# Reading the interface of a minibinder to a YybH family protein

The starting design is a helical minibinder of 86 residues, modelled against a YybH family protein from an unclassified Pseudomonas.

Target sequence: MSRQNPVLSASNAWIEHFNQGDASACAAGYSEDASLAAAPFGRFSGREAIHGFWQNILDLGFSNLTYHDVRLHVIDEDSALLSANWSMNKASGVISKELWVRGADNTWRLAEDDFTVLAQFAEPPAEHK

Starting design: SSEVERILESMSAEELSFLAMYLMFKLDAIEDTFSEEERRRYREIKERFKELNRALSRTRDPEERRRIRRELREVVREKLEIMANR

Computed backbone of the complex, before any changes:
Amino acid sequence: MSRQNPVLSASNAWIEHFNQGDASACAAGYSEDASLAAAPFGRFSGREAIHGFWQNILDLGFSNLTYHDVRLHVIDEDSALLSANWSMNKASGVISKELWVRGADNTWRLAEDDFTVLAQFAEPPAEHK
Amino acid sequence: SSEVERILESMSAEELSFLAMYLMFKLDAIEDTFSEEERRRYREIKERFKELNRALSRTRDPEERRRIRRELREVVREKLEIMANR
Repeated sequence: MSRQNPVLSASNAWIEHFNQGDASACAAGYSEDASLAAAPFGRFSGREAIHGFWQNILDLGFSNLTYHDVRLHVIDEDSALLSANWSMNKASGVISKELWVRGADNTWRLAEDDFTVLAQFAEPPAEHK
Repeated sequence: SSEVERILESMSAEELSFLAMYLMFKLDAIEDTFSEEERRRYREIKERFKELNRALSRTRDPEERRRIRRELREVVREKLEIMANR
């Protein structure tokens, strides 16, 4: 398998944690004092508040998160900015900024996350019978 | 009924769900100002909302969707009432 940029690997791991319904793992992907701006819902500071936010989202039945048109801007060896469009089963929107930072433990975590919900819709019917 | 009631009656189940979600995050942010009774009532409304939202995601039955829409409208009305009393 081709080597992937470590920020993209971390972003993909975060998406996988969300799609597994694991809010604790999602929160662990943020630095301890990270900030999350989630329009229109509010701003959430620190890992505990961010954990509560993602737990609420998962409890409400949001799932099947994918990113589209991902853009990555490397700032330096320890930081990068990511932007994208995102979609889920019941909503879609944009990520205007994810600031990824490599800590002293060599782990990449979100220091800043800014996303906006742009559309809401009915979950498509499951194919069944 | 008021202008608010007219608007709520025109909204789809999905629109009501999203509005209820918006209100949930706004009320969560001020929950530390609630009395013990207000907090208990809010928690009951929040659990009802989560149940309704999960049910909405699972059903294609038009009658069940109409019931859920009606109940989501009540959830929104109750959340607005809590906000208005602040």

The binder's second helix lays Phe18, Met21, Met24 and Phe25 across a largely hydrophobic target surface that includes Phe41, Phe44, Phe53, Leu60 and Val117. Its third helix runs alongside, with Lys50, Asn53 and Ser57 making polar contacts. All structures and outcomes here come from prediction and may not reflect real binding.

Each step changes the binder and compares the result with the parent sequence, meaning the best design up to that point.

## 1. K50R, S57D and E81R

How do K50R, S57D and E81R rate as a modification to binding? Neutral, most likely, so the parent sequence stays.

Binder Arg50 keeps lysine's hydrogen bond to target Asn56 and salt bridge to Asp59. Binder Asp57 turns serine's hydrogen bond with target Lys90 into a salt bridge, while position 81 stays clear of the target. A similar total could hide offsetting effects.

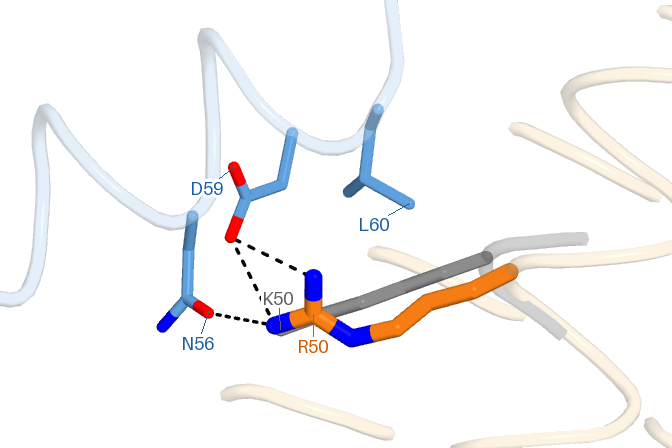
K50R near target Asn56, Asp59 and Leu60, with the old side chain gray, the new one orange and the target's residues blue. In every panel, a dashed line is a polar contact in that particular model; the text counts only contacts that most of the models share.

## 2. M24N, F25W and K50H

Is the variant with M24N, F25W and K50H predicted to bind more strongly? No, it appears to bind far more weakly.

It has no reliable placement on the target. In the parent sequence, Met24 covers target Asn56 and Leu60, Phe25 sits among target Phe41, Phe44, Phe53, Asn56 and Ile57, and Lys50 pairs with target Asp59. Added polarity, added bulk and a weakened charge could each contribute.

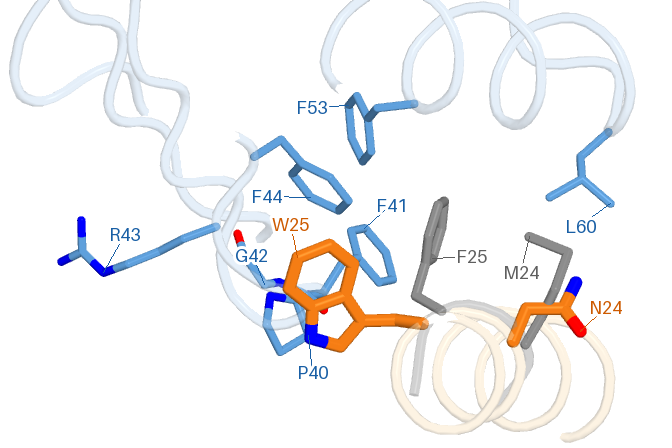
F25W and M24N overlaid on the parent's pose, near target Phe41, Phe44, Phe53 and Leu60.

## 3. K50R

Is predicted binding impaired by K50R alone? Yes, it is impaired.

Arginine in the binder's third helix still touches target Asp59, but both the salt bridge and the hydrogen bond to target Asn56 disappear. It keeps those bonds in step 1, so its fit seems to depend on the surrounding sequence. Preserving a charge does not guarantee preserving its pairing.

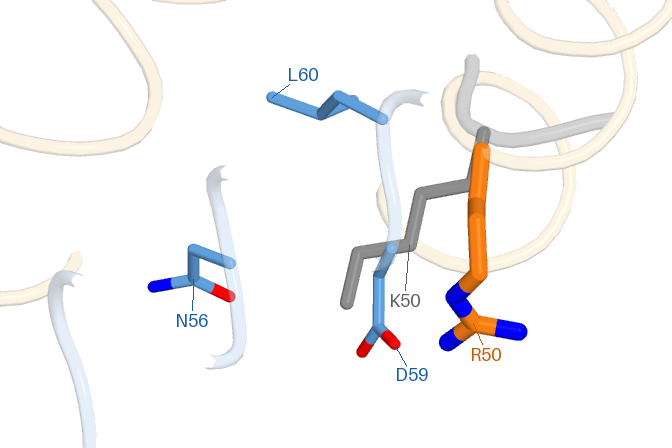
K50R beside target Asn56, Asp59 and Leu60.

## 4. N53G

In short, what is the expected effect of N53G? It is expected to diminish binding.

Binder Asn53 rests against target Leu60 and hydrogen-bonds to its backbone. Glycine gives up both contacts. Its own backbone bonds to target Lys90, and binder Ser57 gains contact with target Gly61, but these apparently do not compensate. Glycine's flexibility may also unsettle the third helix.

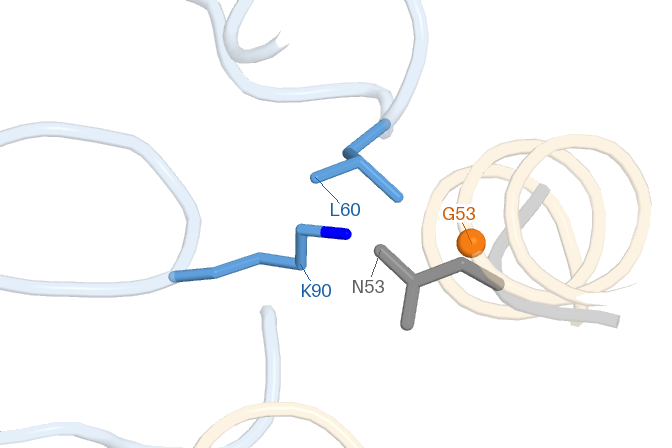
N53G with target Leu60 and Lys90.

## 5. E14R and F18T

Would E14R with F18T bind any differently from the parent sequence? Yes, far more weakly, according to the prediction.

The model cannot settle on a binding arrangement. Binder Glu14 ordinarily touches target Ala122, while Phe18 spans target Pro40, Phe41, Val117 and Gln120. A small, polar threonine is unlikely to cover that patch, though the pair cannot show how much each change costs.

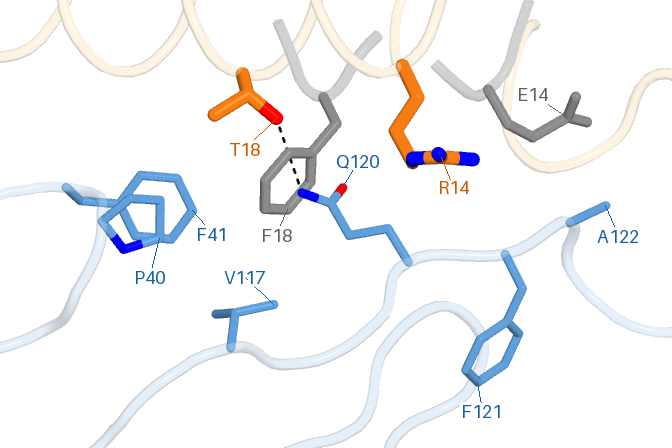
F18T and E14R near target Pro40, Phe41, Val117, Gln120 and Ala122.

## 6. E14R

Would I regret ordering E14R by itself? Probably, since predicted binding gets worse.

Near the start of the binder's second helix, arginine leaves target Ala122 to lie against Gln120 and Phe121, bonding to the Gln120 backbone. These new contacts do not explain the decline. The setback is smaller than in step 5, which suggests that losing Phe18 adds to the damage there.

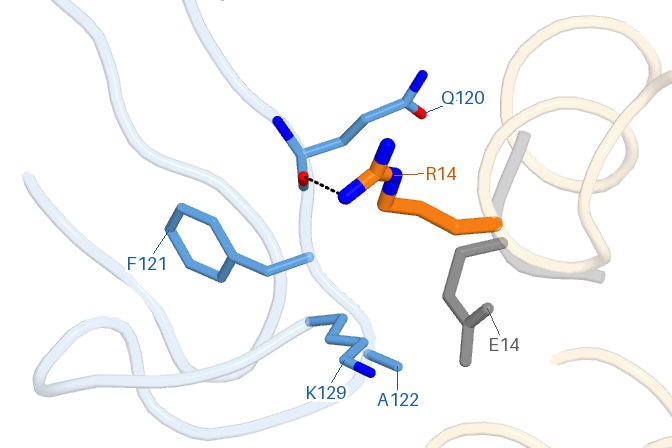
E14R beside target Gln120, Phe121 and Ala122.

## 7. E14D and K46Q

How do E14D and K46Q rate for binding? Harmful, most likely.

Binder Asp14 still meets target Ala122, while Gln46 loses lysine's marginal contact with target Asn56. Elsewhere, binder Phe18 leaves target Pro40, and binder Lys50 and Ser57 lose their hydrogen bonds to target Asn56 and Lys90. The interface seems to loosen broadly, with neither change singled out.

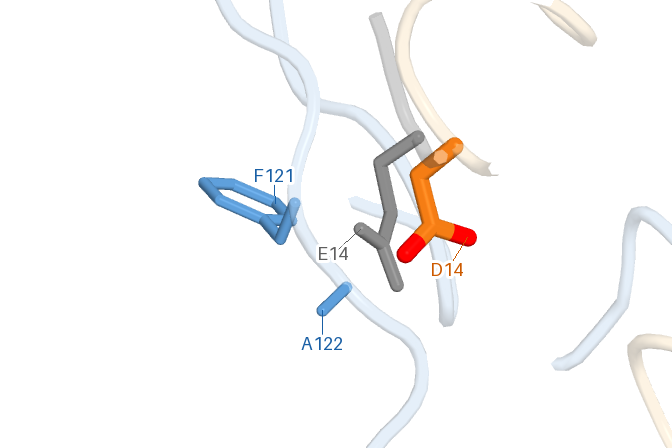
E14D next to target Phe121 and Ala122.

## 8. F18I, F25V and D28L

Is the variant with F18I, F25V and D28L predicted to bind more strongly? No, it looks much weaker.

No dependable docking emerges. Both central phenylalanines of the binder's second helix become smaller, branched residues, and leucine cannot reproduce Asp28's hydrogen bond to target Asn56. All the replacements are hydrophobic, so oiliness alone seems insufficient. The size and flat shape of the rings may matter.

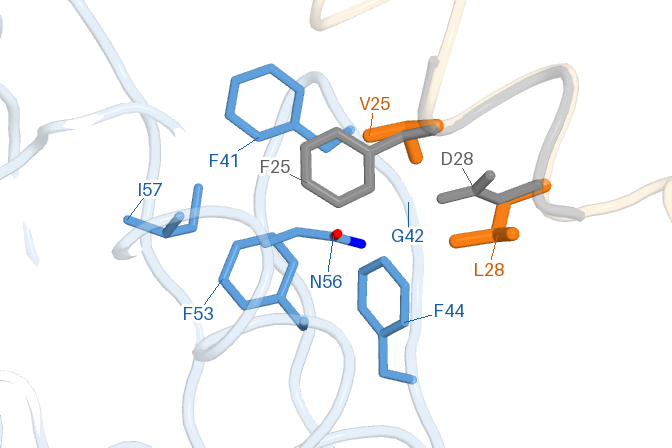
F25V and D28L overlaid on the parent's pose, near target Phe41, Phe44, Phe53, Asn56 and Ile57.

## 9. N53M

Is predicted binding impaired by N53M? Not at all; it is enhanced, and this variant becomes the parent sequence.

Binder Met53 gives up asparagine's hydrogen bond to the target Leu60 backbone, but lies against both Leu60 and Phe62, and its backbone bonds to target Lys90. A long, flexible, nonpolar chain plausibly suits this hydrophobic edge. Binder Glu14 also reaches target Phe121, although binder Tyr22 leaves target Pro40 and Lys50 loses its bond to target Asn56.

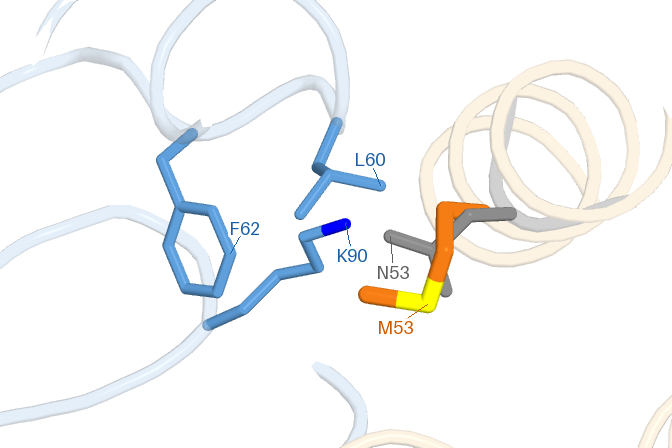
N53M with target Leu60, Phe62 and Lys90.

## 10. M21F and K46A

Briefly, what should we expect from M21F with K46A? They are expected to diminish binding sharply.

The variant's position on the target is uncertain. Binder Met21 normally fits between target Phe41, Leu60 and Phe62, where a rigid ring may be hard to accommodate. Alanine also removes the hydrogen bond that binder Lys46 now makes to target Asn56, so the cause remains open.

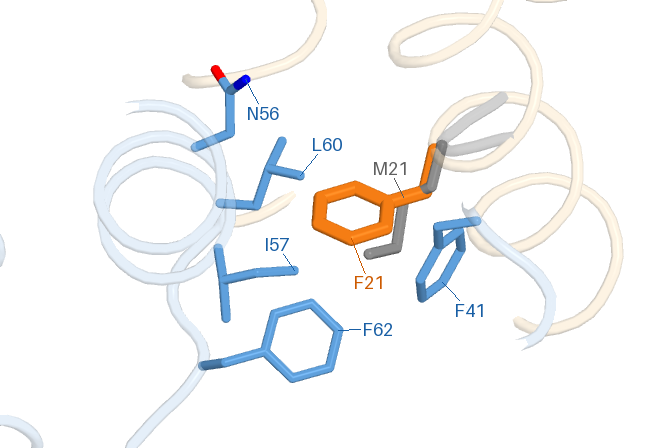
M21F overlaid on the parent's pose, near target Phe41, Leu60 and Phe62.

## 11. F18W, M53N and R60K

Would F18W, M53N and R60K together make any difference to predicted binding? Yes, it becomes far weaker.

Binder Trp18 touches only target Gln120, abandoning phenylalanine's contacts with Phe41, Phe62 and Val117, perhaps because the larger ring cannot settle in. Binder Asn53 regains its bond to the target Leu60 backbone but undoes the previous gain's change, and binder Lys60 loses arginine's contact with target Glu123. The cost may be shared.

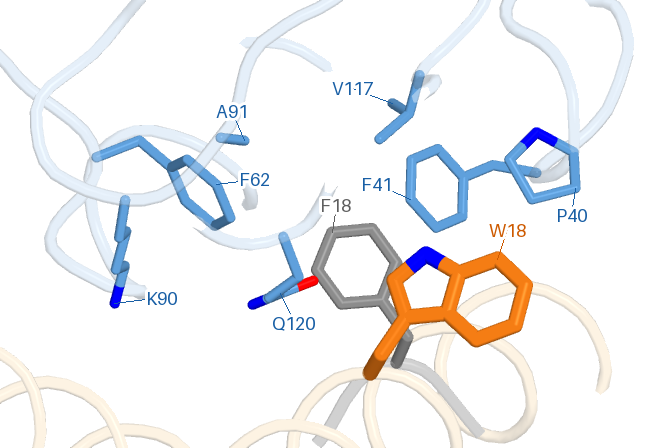
F18W among target Phe41, Phe62, Val117 and Gln120.

## 12. F49Y

Is F49Y an order I would regret? Probably; modelled binding gets worse.

Either ring in the binder's third helix leans on target Leu60. The variant even gains a hydrogen bond from binder Lys50 to target Asn56 and a contact from binder Arg60 to target Pro125, so the contacts do not account for the result. Tyrosine's hydroxyl may be awkward in nonpolar surroundings.

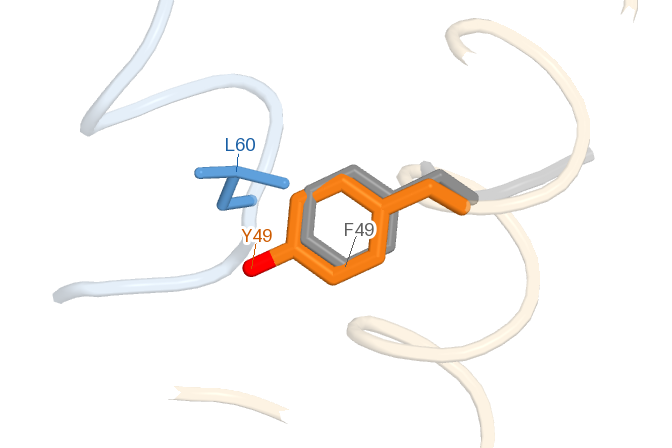
F49Y against target Leu60.

## 13. E14D

How does E14D alone rate for binding? Neutral, most likely, and the parent sequence is kept.

The shorter acid loses target Phe121 but stays on Ala122 and bonds to its backbone. Binder Met53 slips off target Phe62 without evident cost. This tolerance casts suspicion on K46Q in step 7, although that comparison uses a different parent sequence.

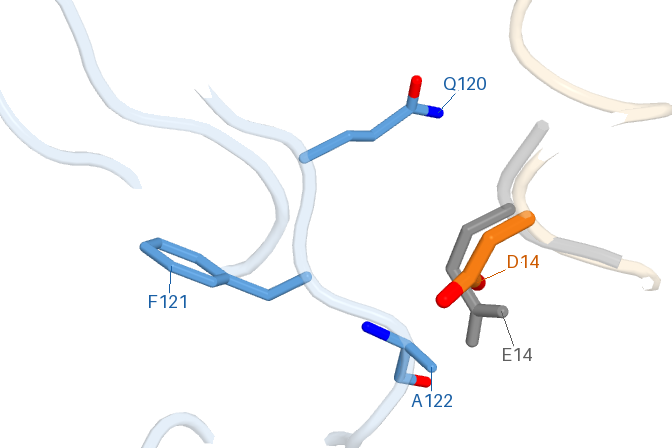
E14D alongside target Gln120, Phe121 and Ala122.

## 14. M53L

Is the M53L variant predicted to bind more strongly? No, it appears to bind much more weakly.

Binder Leu53 retains target Leu60 but loses Phe62 and the backbone bond to Lys90. Binder Ser57 also lets go of target Lys90, and Glu14 leaves target Phe121, though Tyr22 regains target Pro40. Since leucine fares poorly where methionine helps, a slender, unbranched shape probably matters beyond hydrophobicity.

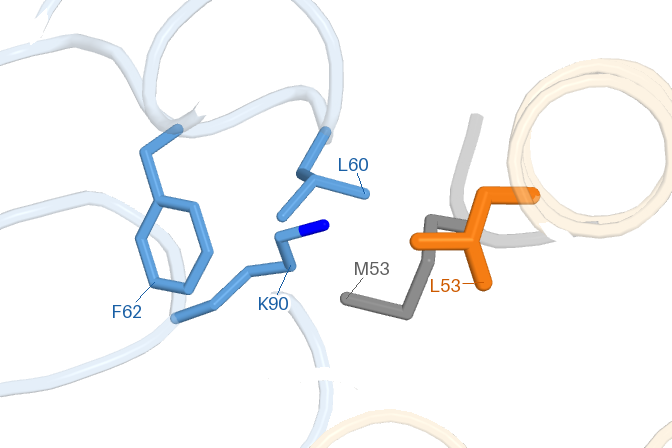
M53L with target Leu60, Phe62 and Lys90.

## 15. F25W, S57D and R65K

Is predicted binding impaired by F25W, S57D and R65K together? Yes, severely.

Binder Trp25 meets the same target residues as phenylalanine, Asp57 forms a salt bridge with target Lys90, and position 65 still only grazes target Ala122. However, binder Met24 loses target Leu60, and Met53 loses target Phe62 and Lys90. The bulkier ring may wedge its neighbors away, though it is never tested alone.

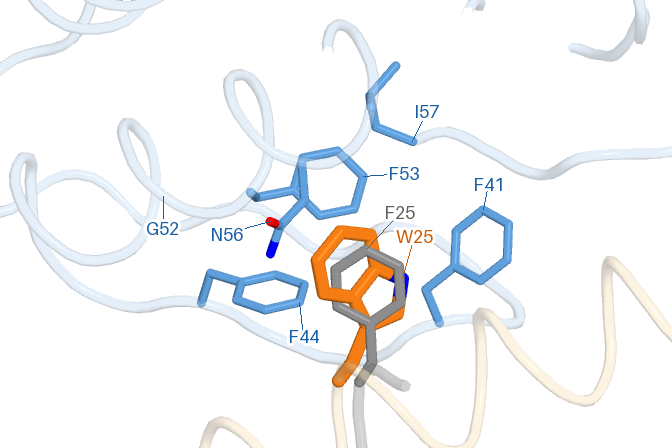
F25W among target Phe41, Phe44, Phe53, Asn56 and Ile57.

## 16. K50R and S57D

What, is the expected effect of K50R with S57D? They are expected to enhance binding, and both enter the parent sequence.

Binder Asp57 replaces serine's hydrogen bond with a salt bridge to target Lys90, despite sitting near the like-charged target Glu123. Arg50 touches target Asp59 but gives up the salt bridge and the contact with Leu60. Binder Tyr22 regains target Pro40, while Asp28 loses its bond to target Asn56 and Met53 loses target Phe62 and Lys90.

The new charge pair is a plausible source of the gain, but S57D is not isolated. Step 1 has both changes, with Asn53 and E81R, and shows no predicted gain, so context appears important.

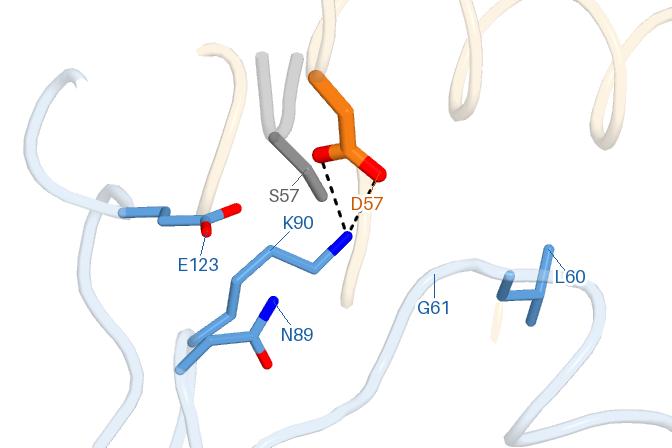
S57D near target Leu60, Lys90 and Glu123.

## 17. E15D, E31A and E81R

Would E15D, E31A and E81R shift binding relative to the parent sequence? Yes, it is predicted to be stronger, and all three are carried forward.

Binder Glu15 only brushes target Gln120, whereas the shorter Asp15 hydrogen-bonds to it. Binder Asp57 also no longer crowds target Glu123. Positions 31 and 81 make no lasting target contact, but could act through helix stability or overall charge, so the credit belongs to the group.

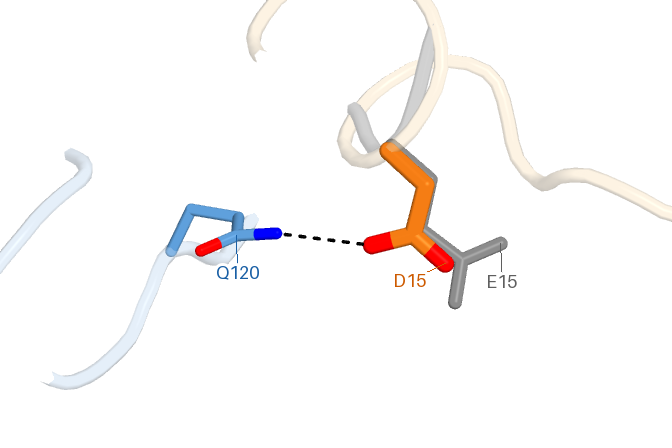
E15D beside target Gln120.

## 18. F25N

Would I regret ordering F25N? Probably, as computed binding gets much worse.

Binder Asn25 touches target Phe44 and hydrogen-bonds to Asn56, but loses Phe41, Phe53 and Ile57. Binder Tyr22 leaves target Pro40, and a restored bond from Asp28 to target Asn56 does not rescue the variant. This single change suggests that polar bonds cannot replace a ring filling the target's aromatic pocket.

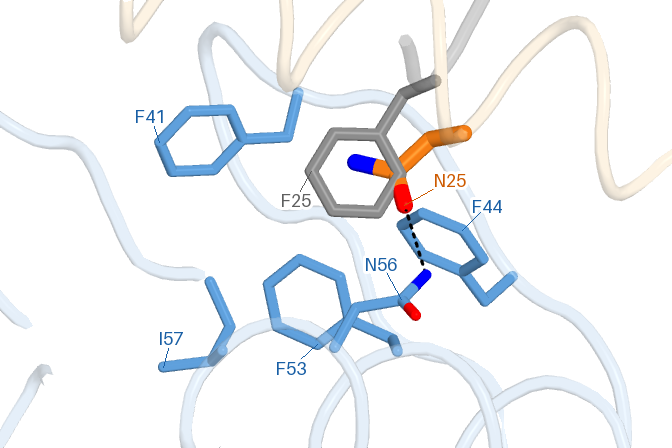
F25N among target Phe41, Phe44, Phe53, Asn56 and Ile57.

## 19. Y22E

How does Y22E rate for binding? Neutral, most likely, so Tyr22 stays.

Binder Glu22 keeps tyrosine's contact with target Pro40 and also touches Phe41. Its methylene groups may provide enough nonpolar surface here, with the charge left toward solvent. Unlike position 25, this spot on the second helix appears not to need a ring.

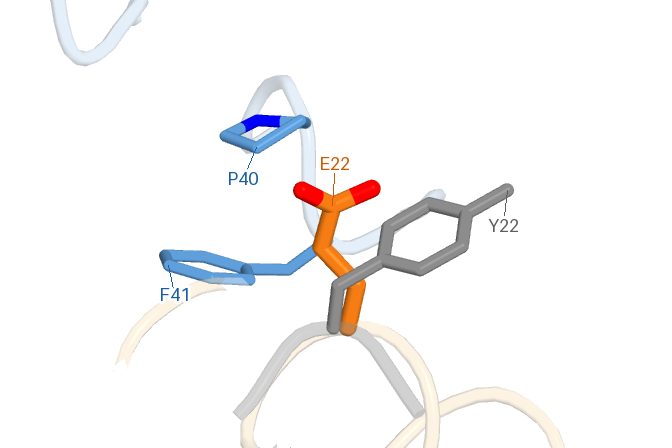
Y22E next to target Pro40 and Phe41.

## What the predictions favor

The best design comes from step 17 and carries E15D, E31A, K50R, N53M, S57D and E81R. It has a confidently modelled interface and is predicted to bind far better than the start.

Final design: SSEVERILESMSAEDLSFLAMYLMFKLDAIADTFSEEERRRYREIKERFRELMRALDRTRDPEERRRIRRELREVVREKLRIMANR

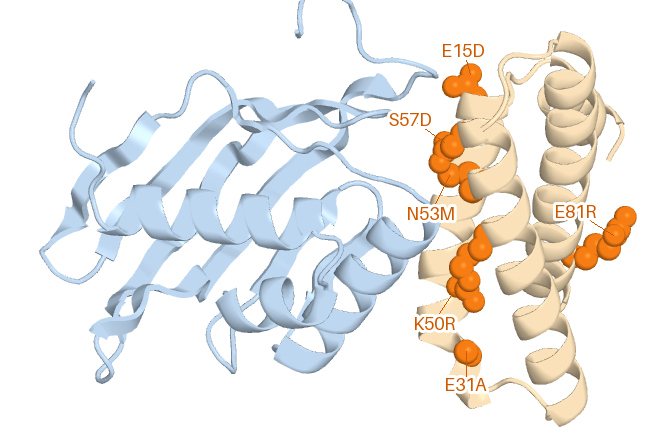
The final complex, with the target pale blue, the binder pale orange and side chains that differ from the start as orange spheres.

The predictions favor a closely fitted hydrophobic face on the binder's second helix. Phe25 fills the pocket of target Phe41, Phe44, Phe53 and Ile57, while Phe18 covers target Pro40, Phe41 and Val117. Flexible Met21 and Met24 lie against target Leu60. Every variant that replaces one of these binder residues fares much worse, though only F25N is tested alone.

On the third helix, the models favor Phe49 and Met53 beside target Leu60. Around the edge, the best design places short acids by suitable partners: Asp57 at target Lys90 and Asp15 at target Gln120, each gained alongside other changes. Binder position 14 tolerates either acid, and position 22 accepts glutamate.

The predictions argue against shrinking, enlarging or adding polarity to the central phenylalanines, and against glycine or leucine at binder position 53, tyrosine at 49 and arginine at 14. Arginine at 50 is favored only in company with Met53 and Asp57.